Scientist: The target is a bacteriophage protein: MRKNRRFTVEDLKEYSISKGYVLEFHRYKKVFTLRKAENPASWSWVYFPHTEDKLVELVDDLTYEGWLIAIDKTITEISEPDKINL

The starting antibody Fv is: VH: QVQLQQSGPRLVRPSQTLSLTCAISGDSVTGSQFLWSWIRQSPSRGLEWLGRTHPKHPGLNDYAVSVKSRITVNPDTSRNQFTLQLNSVTPEDTALYYCARDFVSIEYLYLHLDYWGQGTLVTVSS VL: QSALTQPASVSGSPGQSITISCTGTSSDLGYYNGVSWYQQHPDKAPKVLLYEVSKRPSGVSSRFSGSKSGNTASLTISGLQAEDQADYHCSSDTANNQYVFGGGTKLTVL

Co-folded model of the target and the binder:
């Protein structure tokens, strides 16, 4: 029996902080963001782990495992610097 | 600096599709803090925001209610561009069309249009 | 018909201050702080002057200031100069994923 345990947004924030990132919910736009704690200009939207065309809107949109995958994917996206064609 | 350069036909017949392209230099269309919009301007209606594309997730594009049934805005990441397609045009779609970059403020996620293209006057007539 | 209402024209003399209003419904403007102002000279693309009610991008003169109370946002231009003669447009970013503009105001410097 390892399935019906609930998790909280605080659990997700603690995981994010352990990686150096801040997870935030924006209630008016109903989206989650991740930003680098030491460089707040480095941030991205949090998407569903298996599609890049849908933003996560609720904690309950994903299982805990799904959340960790989404957070890790977002962290990878932020850590790759955008290419600028100068 | 970031520059937006527009291209596309200047005359379109009624019932056809208006297609415009906006090429970006000095920045990447895939930047996480930016979305990319089309706006038009006419003497009778002033400035009208038409829609925007999310650079990595085109399924989440936003469109103005007035044109939602006829409009598509898509990024083209391989060419560092984004496009407007407006279907079934009428003479009321005659306007000066602008592309622009939406800058997203992280604090509250409000958007504003911080860089604009030069404008393309599109006439819809037979 | 614009979602936001602006006066069609305003005028002022060099050195004076003028204010341009922008009024909408609560859902188009009053509840949110995503208000921007754009200056447009003839035959030019608009240029952002203010965003989030009162924030100035780098390079925009402190003569431009903004405020919002209830359903009305205001742009104030102090120390009016000849080059301020232009069209001014307000806009609002709303929670319904819409972006709306005012009808525009022609400023004449006399």
């Amino acid at each position: 029996m390892r399935k019906n345990r609930r998790f909280t947004v605080e659990d997700l924030k603690e995981y994010s902080i352990s990686k150096g990132y801040v997870l935030e919910f924006h209630r008016y736009k109903k989206v989650f963001t991740l930003r680098k704690a030491e460089n707040p200009a480095s941030w991205s939207w949090v998407y569903f782990p298996h599609t890049e065309d849908k933003l996560v809107e609720l904690v309950d949109d994903l299982t805990y495992e799904g959340w960790l995958i989404a957070i890790d994917k977002t962290i990878t996206e932020i850590s790759e610097p955008d290419k600028i064609n100068l | 600096q970031v520059q937006l350069q527009q291209s596309g036909p200047r005359l379109v017949r009624p019932s056809q599709t208006l297609s415009l392209t906006c090429a970006i230099s000095g920045d990447s269309v895939t930047g996480s803090q930016f979305l990319w919009s089309w706006i038009r301007q006419s003497p009778s209606r002033g400035l009208e925001w038409l829609g925007r594309t999310h650079p990595k997730h085109p399924g989440l594009n936003d469109y103005a209610v007035s044109v939602k049934s006829r409009i598509t805005v898509n990024p083209d990441t391989s060419r560092n561009q984004f496009t407007l397609q407006l279907n079934s045009v009428t003479p009321e779609d005659t306007a000066l069309y602008y592309c622009a970059r939406d800058f997203v403020s992280i604090e509250y996620l409000y958007l504003h249009l911080d860089y604009w293209g030069q404008g393309t006057l599109v006439t819809v007539s037979s | 018909q614009s979602a936001l209402t602006q006066p069609a024209s305003v005028s002022g003399s060099p050195g004076q201050s003028i204010t341009i209003s922008c009024t909408g419904t609560s859902s188009d403007l009053g509840y949110y702080n995503g208000v921007s102002w754009y200056q447009q000279h003839p035959d030019k693309a608009p240029k952002v002057l203010l965003y989030e009610v009162s924030k100035r991008p780098s390079g925009v003169s402190s003569r431009f200031s903004g405020s919002k109370s209830g359903n009305t946002a205001s742009l104030t231009i102090s120390g009016l100069q000849a080059e301020d003669q232009a069209d001014y447009h307000c806009s609002s970013d709303t929670a319904n994923n819409q972006y709306v503009f005012g009808g525009g105001t022609k400023l004449t410097v006399l």

How does it sit?

Colleague: Heavy Val104, Ile106 and Leu109 in CDR-H3 cover a strand surface around target Trp43 and Trp45. Heavy Ser32 hydrogen-bonds to the Trp43 backbone, and heavy His57 to target Tyr47. Salt bridges join heavy Lys56 to target Glu77 and light Asp93 to target Lys29.

Numbering is sequential along each chain. All structures and outcomes here are model predictions, so experiments might show something different.

Scientist: What happens with heavy L109Q and light Y31L?

Colleague: The modelled interaction gets far weaker. Heavy Leu109 lies against target His26, Lys29, Thr33, Trp43 and Trp45, while light Tyr31 has no steady contact. The candidate cannot be placed reliably, but polar glutamine probably suits that aromatic patch poorly.

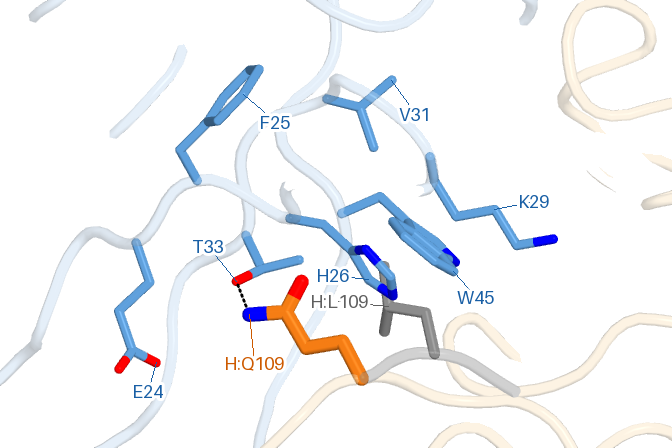
Heavy L109Q near target His26 and Trp45, with the old side chain gray, the new orange and target residues blue. Throughout, dashed lines are the polar contacts of just the one model drawn; the text counts only contacts that most of the models share.

Scientist: And heavy Q33V, H57R and L60H?

Colleague: This is expected to be a weaker binder. Originally, heavy Gln33 touches target Trp43, heavy His57 bonds to target Tyr47, and heavy Leu60 meets the target's Asp53 loop. The new pose is uncertain, leaving the cause open.

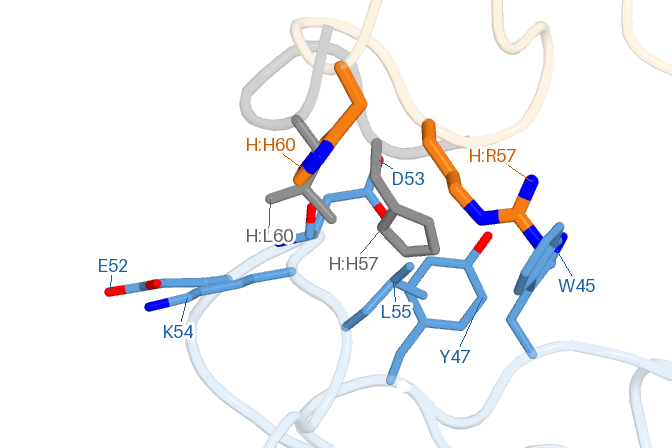
Heavy H57R and L60H beside target Tyr47, Asp53 and Leu55.

Scientist: How about heavy S28Y, H57N and L109S?

Colleague: Predicted binding is far weaker, with no dependable pose. Heavy Ser28 has no stable contact to lose, so the likelier costs are removing the histidine ring from target Tyr47 and leaving only a small serine against the target tryptophans.

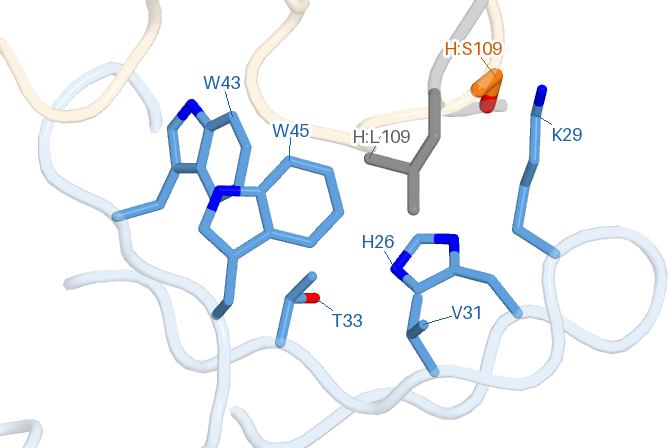
Heavy L109S overlaid on the earlier pose, near target Trp43 and Trp45.

Scientist: What if heavy H57R comes with heavy I106P?

Colleague: The modelled interaction is essentially unchanged, so the parent sequence stays. Arginine still rests on target Tyr47 and forms a salt bridge to target Glu77, while heavy Lys56 loses its own. Proline keeps target Trp43 but leaves Thr33. These exchanges may cancel out.

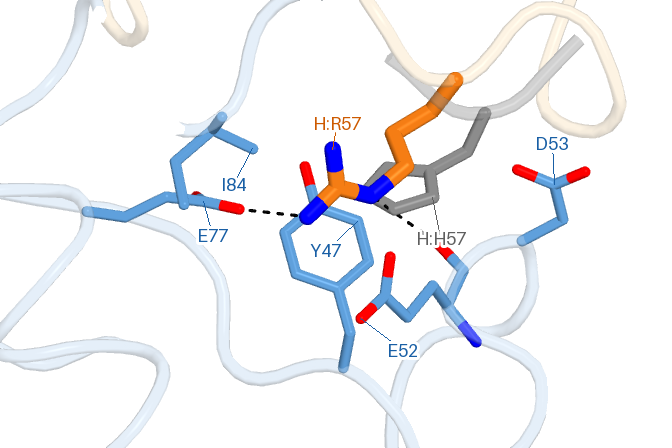
Heavy H57R among target Tyr47, Glu52 and Glu77.

Scientist: What do heavy S28K and L111Y do?

Colleague: The modelled interaction gets stronger, and this becomes the parent sequence. Lysine reaches target Asp82, plausibly helped by their opposite charges. Heavy position 111 moves from grazing target Lys29 to grazing Trp45, and heavy Ile106 gains target Arg35. Neither mutation can take the credit alone.

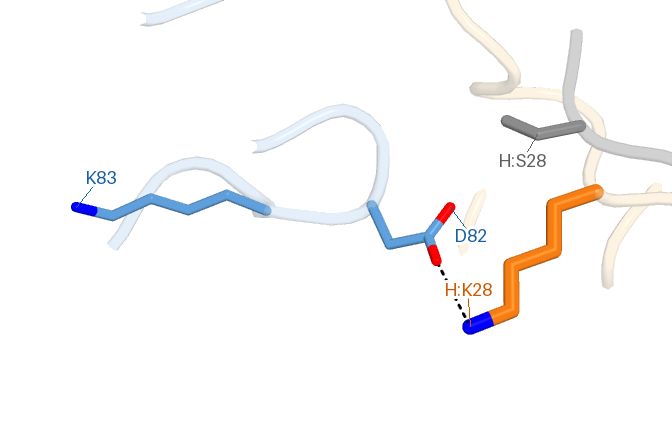
Heavy S28K beside target Asp82 and Lys83.

Scientist: And heavy Q33V, H57M and I106V?

Colleague: Expect a weaker binder than the new parent sequence. There, heavy Gln33 bonds to the target's Ala41 backbone, heavy His57 bonds to target Glu77, and heavy Ile106 touches target Arg35 and Trp43. Losing the polar side chains may matter, though the candidate's placement is unresolved.

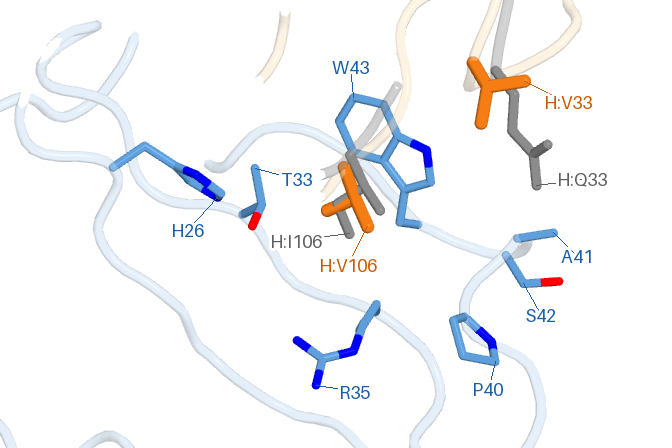
Heavy I106V and Q33V near target Arg35, Ala41 and Trp43.

Scientist: What about heavy Y110V with light D28V and Y32W?

Colleague: This candidate is expected to be a stronger binder, and all three mutations carry forward. Heavy position 110 gives up target Lys29, and light position 28 still has no steady partner. Light Trp32 reaches target Tyr28, perhaps through its larger ring system, while heavy Lys56 regains its salt bridge to target Glu77.

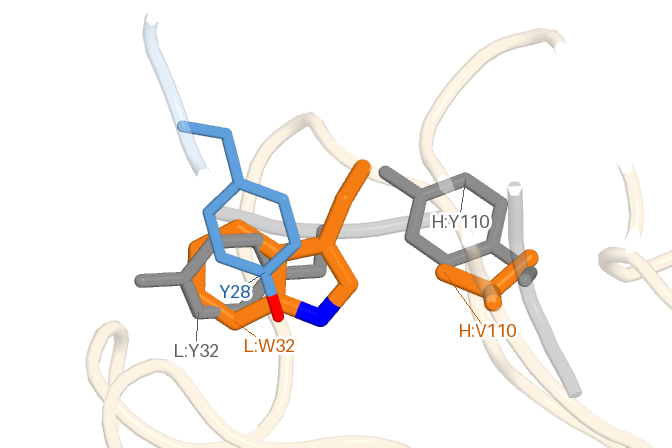
Light Y32W and heavy Y110V with target Tyr28, the old binder overlaid on the new pose.

Scientist: How do heavy L109E and light W32L fare?

Colleague: The modelled interaction becomes far weaker, and no trustworthy pose emerges. Burying a charge where leucine meets target Trp43 and Trp45 is probably costly. The light-chain ring that touches target Tyr28 also goes.

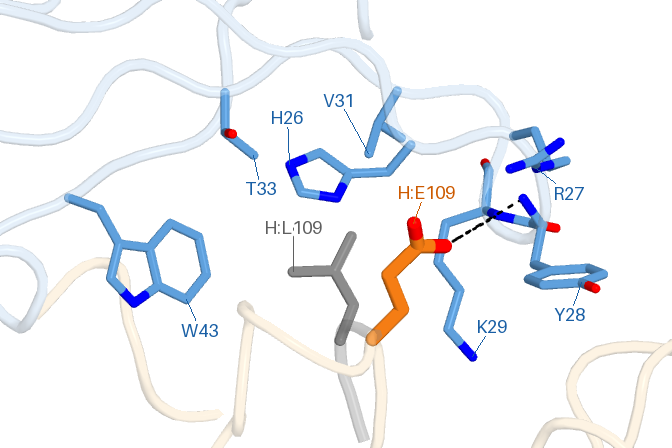
Heavy L109E near target His26, Lys29 and Trp43.

Scientist: And heavy P55N with L109R?

Colleague: A far weaker binder is predicted, again without a clear pose. Heavy Pro55 touches target Ile84 in the parent sequence, so its loss may contribute. Still, heavy Leu109's aromatic surroundings seem to suit neither charge.

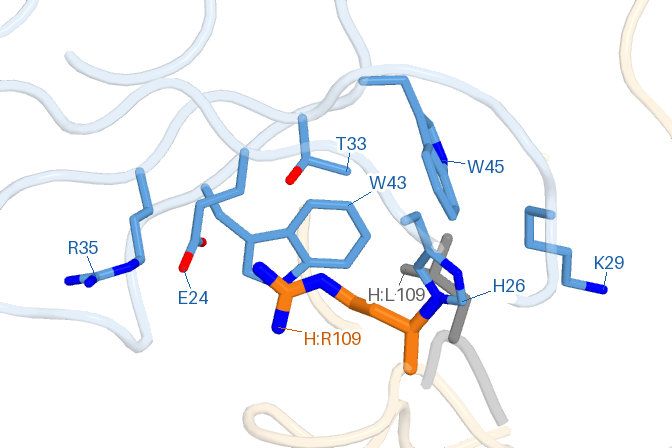
Heavy L109R near target His26, Trp43 and Trp45.

Scientist: What comes of heavy L35F and P55L?

Colleague: The modelled interaction strengthens, making this the parent sequence. Phenylalanine settles against target Trp45, where leucine has no steady contact, while heavy position 55 lets go of target Ile84. The pose shifts, and heavy Val29 and Thr30 hydrogen-bond to target Asp82. Either the aromatic packing or the repositioning could explain the gain.

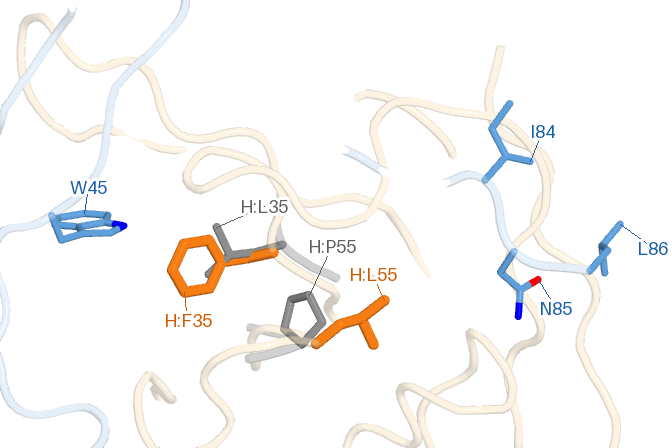
Heavy P55L and L35F with target Trp45 and Ile84.

Scientist: How about heavy H57I and light N97T?

Colleague: Predicted binding gets far weaker. Heavy His57 hydrogen-bonds to target Tyr47, Asp53 and Glu77, whereas isoleucine merely leans on Tyr47. Light position 97 also loses its bond to target Lys29. Nonpolar packing apparently cannot replace that network.

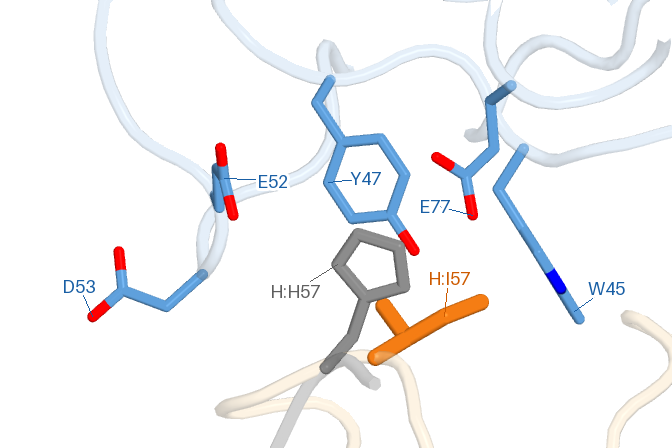
Heavy H57I among target Tyr47, Asp53 and Glu77.

Scientist: And heavy V29R with I106Y?

Colleague: It is expected to be a weaker binder. Heavy position 29 loses its backbone bond to target Asp82. Tyrosine keeps target Arg35 and Trp43 but not Thr33, perhaps fitting less closely than isoleucine.

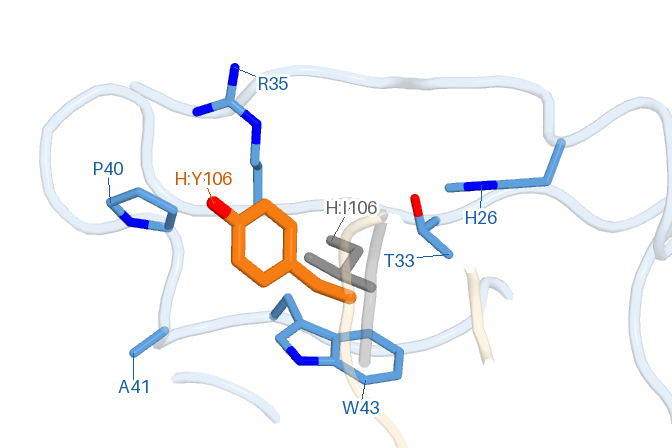
Heavy I106Y beside target Thr33, Arg35 and Trp43.

Scientist: What about heavy S32Y, I106V and Y111L?

Colleague: Together they make the modelled interaction far weaker. Heavy Ser32 hydrogen-bonds to target Trp43, Ser44 and Trp45, while tyrosine offers only packing. The shorter valine loses target Thr33 and Arg35, and heavy position 111 stays marginal. Both losses along the target strands plausibly contribute.

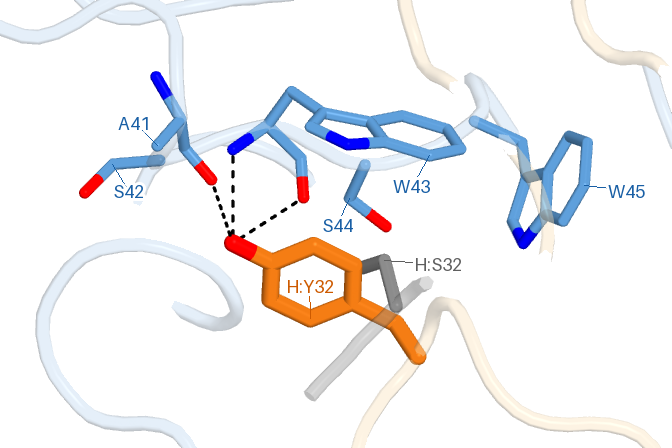
Heavy S32Y against target Trp43, Ser44 and Trp45.

Scientist: What follows from heavy F35L and light W32H?

Colleague: The modelled interaction weakens. Light His32 bonds to target Tyr28, which the tryptophan no longer steadily touches, but heavy Leu35 only brushes target Trp45. Backbone bonds to target Asp82 also disappear. That suggests a role for phenylalanine without isolating it.

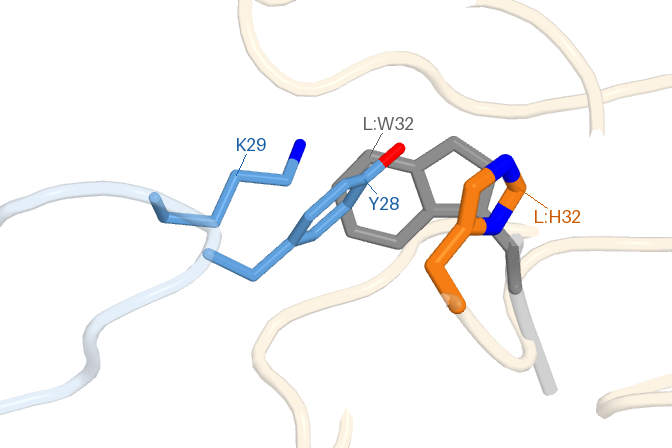
Light W32H beside target Tyr28 and Lys29.

Scientist: And heavy K28S and I106L with light W32Y?

Colleague: A weaker binder is expected. Both heavy positions keep their target partners, and light Tyr32 gains target Tyr28. Heavy Val29 loses its bond to target Asp82, but heavy Gly31 gains one, so the contacts don't readily explain this.

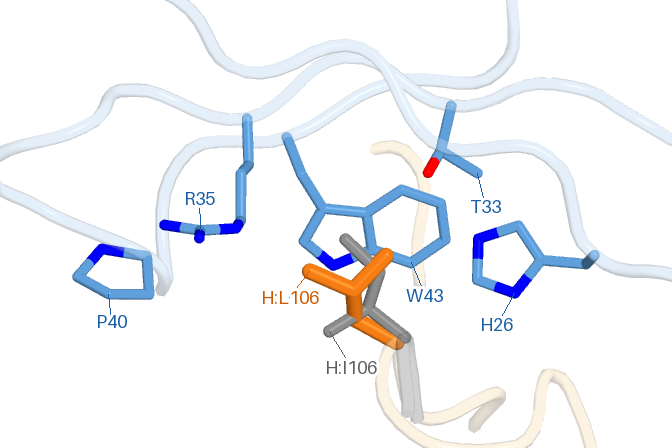
Heavy I106L near target Thr33, Arg35 and Trp43.

Scientist: How do heavy G31A and Y111L compare?

Colleague: The modelled interaction gets far weaker, although the original residues only graze target Asp82 and Trp45, respectively. Neither replacement holds a contact, heavy Thr30 loses its backbone bond to target Asp82, and heavy Lys56 loses target Glu80. Altered loop shape is a possible cause.

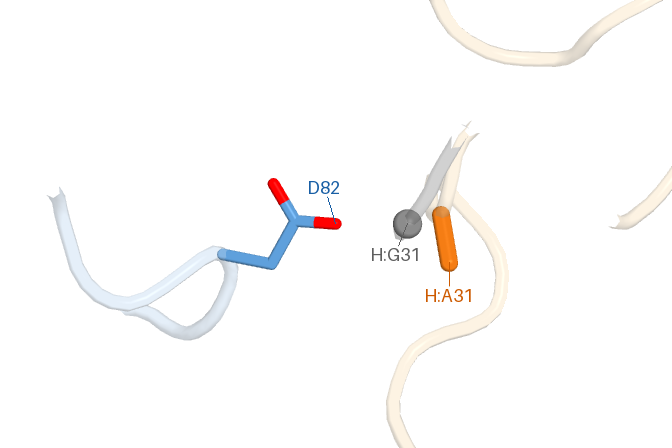
Heavy G31A near target Asp82.

Scientist: What about heavy T30N and K56R?

Colleague: Predicted binding is weaker. Asparagine loses threonine's bonds to target Asp82, and arginine loses lysine's salt bridges to target Glu77 and Glu80. The charge is preserved, so geometry probably matters too.

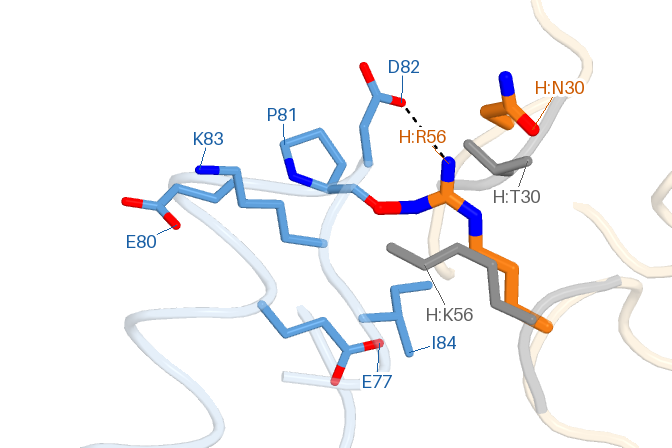
Heavy K56R and T30N near target Glu77, Glu80 and Asp82.

Scientist: And heavy S32F with L109T?

Colleague: This candidate is expected to be a weaker binder. Phenylalanine lies along the target's Trp43 strand without serine's hydrogen bonds. Threonine keeps target His26 and Trp45 and gains Val31, but loses Thr33 and Trp43, perhaps because it is shorter.

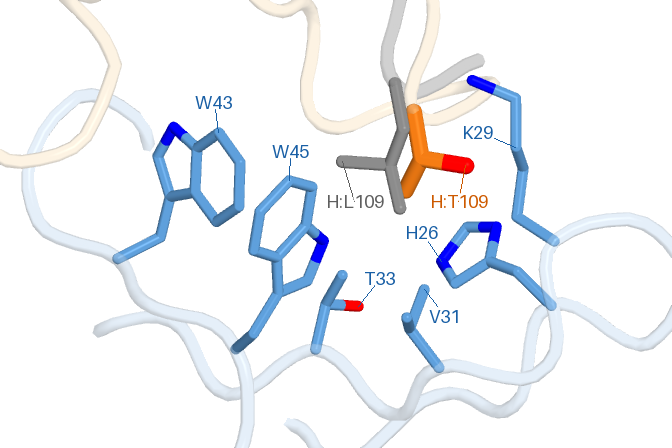
Heavy L109T among target His26, Val31, Trp43 and Trp45.

Scientist: Which design comes out best overall?

Colleague: The one carrying heavy S28K, L35F, P55L, Y110V and L111Y with light D28V and Y32W. It is expected to be a far stronger binder than the start, and its interface is confidently predicted.

Its sequence is: VH: QVQLQQSGPRLVRPSQTLSLTCAISGDKVTGSQFFWSWIRQSPSRGLEWLGRTHLKHPGLNDYAVSVKSRITVNPDTSRNQFTLQLNSVTPEDTALYYCARDFVSIEYLVYHLDYWGQGTLVTVSS VL: QSALTQPASVSGSPGQSITISCTGTSSVLGYWNGVSWYQQHPDKAPKVLLYEVSKRPSGVSSRFSGSKSGNTASLTISGLQAEDQADYHCSSDTANNQYVFGGGTKLTVL

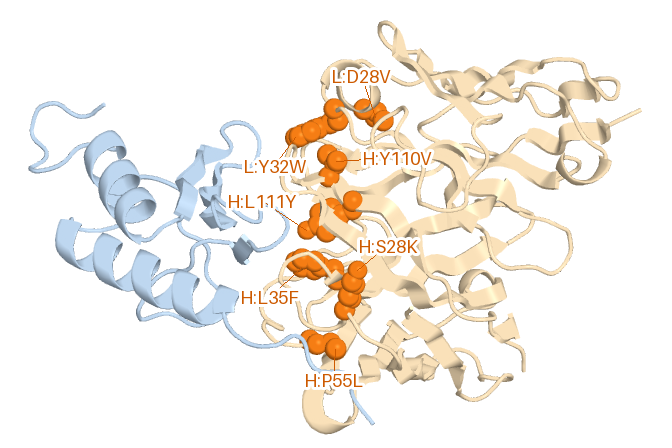
The final complex, with the target pale blue, the binder pale orange and side chains that differ from the start as orange spheres.

Scientist: So what does this target want from a binder?

Colleague: The predictions favor hydrophobic side chains around target Trp43 and Trp45, supplied by heavy Phe35, Val104, Ile106 and Leu109, with a small hydrogen-bonding serine at heavy position 32. The target's acidic residues call for polar partners: heavy Thr30 and the Val29 backbone for Asp82, heavy Lys56 for Glu77 and Glu80, and heavy His57 for Asp53 and Glu77. Light Asn97 adds a bond to target Lys29.

They disfavor polar or charged residues at heavy 109, aromatic bulk at heavy 32 and nonpolar replacements at heavy 57. Heavy Gly31 and Tyr111 also look worth keeping despite their faint contacts. Because every candidate combines mutations, each of these preferences remains an inference.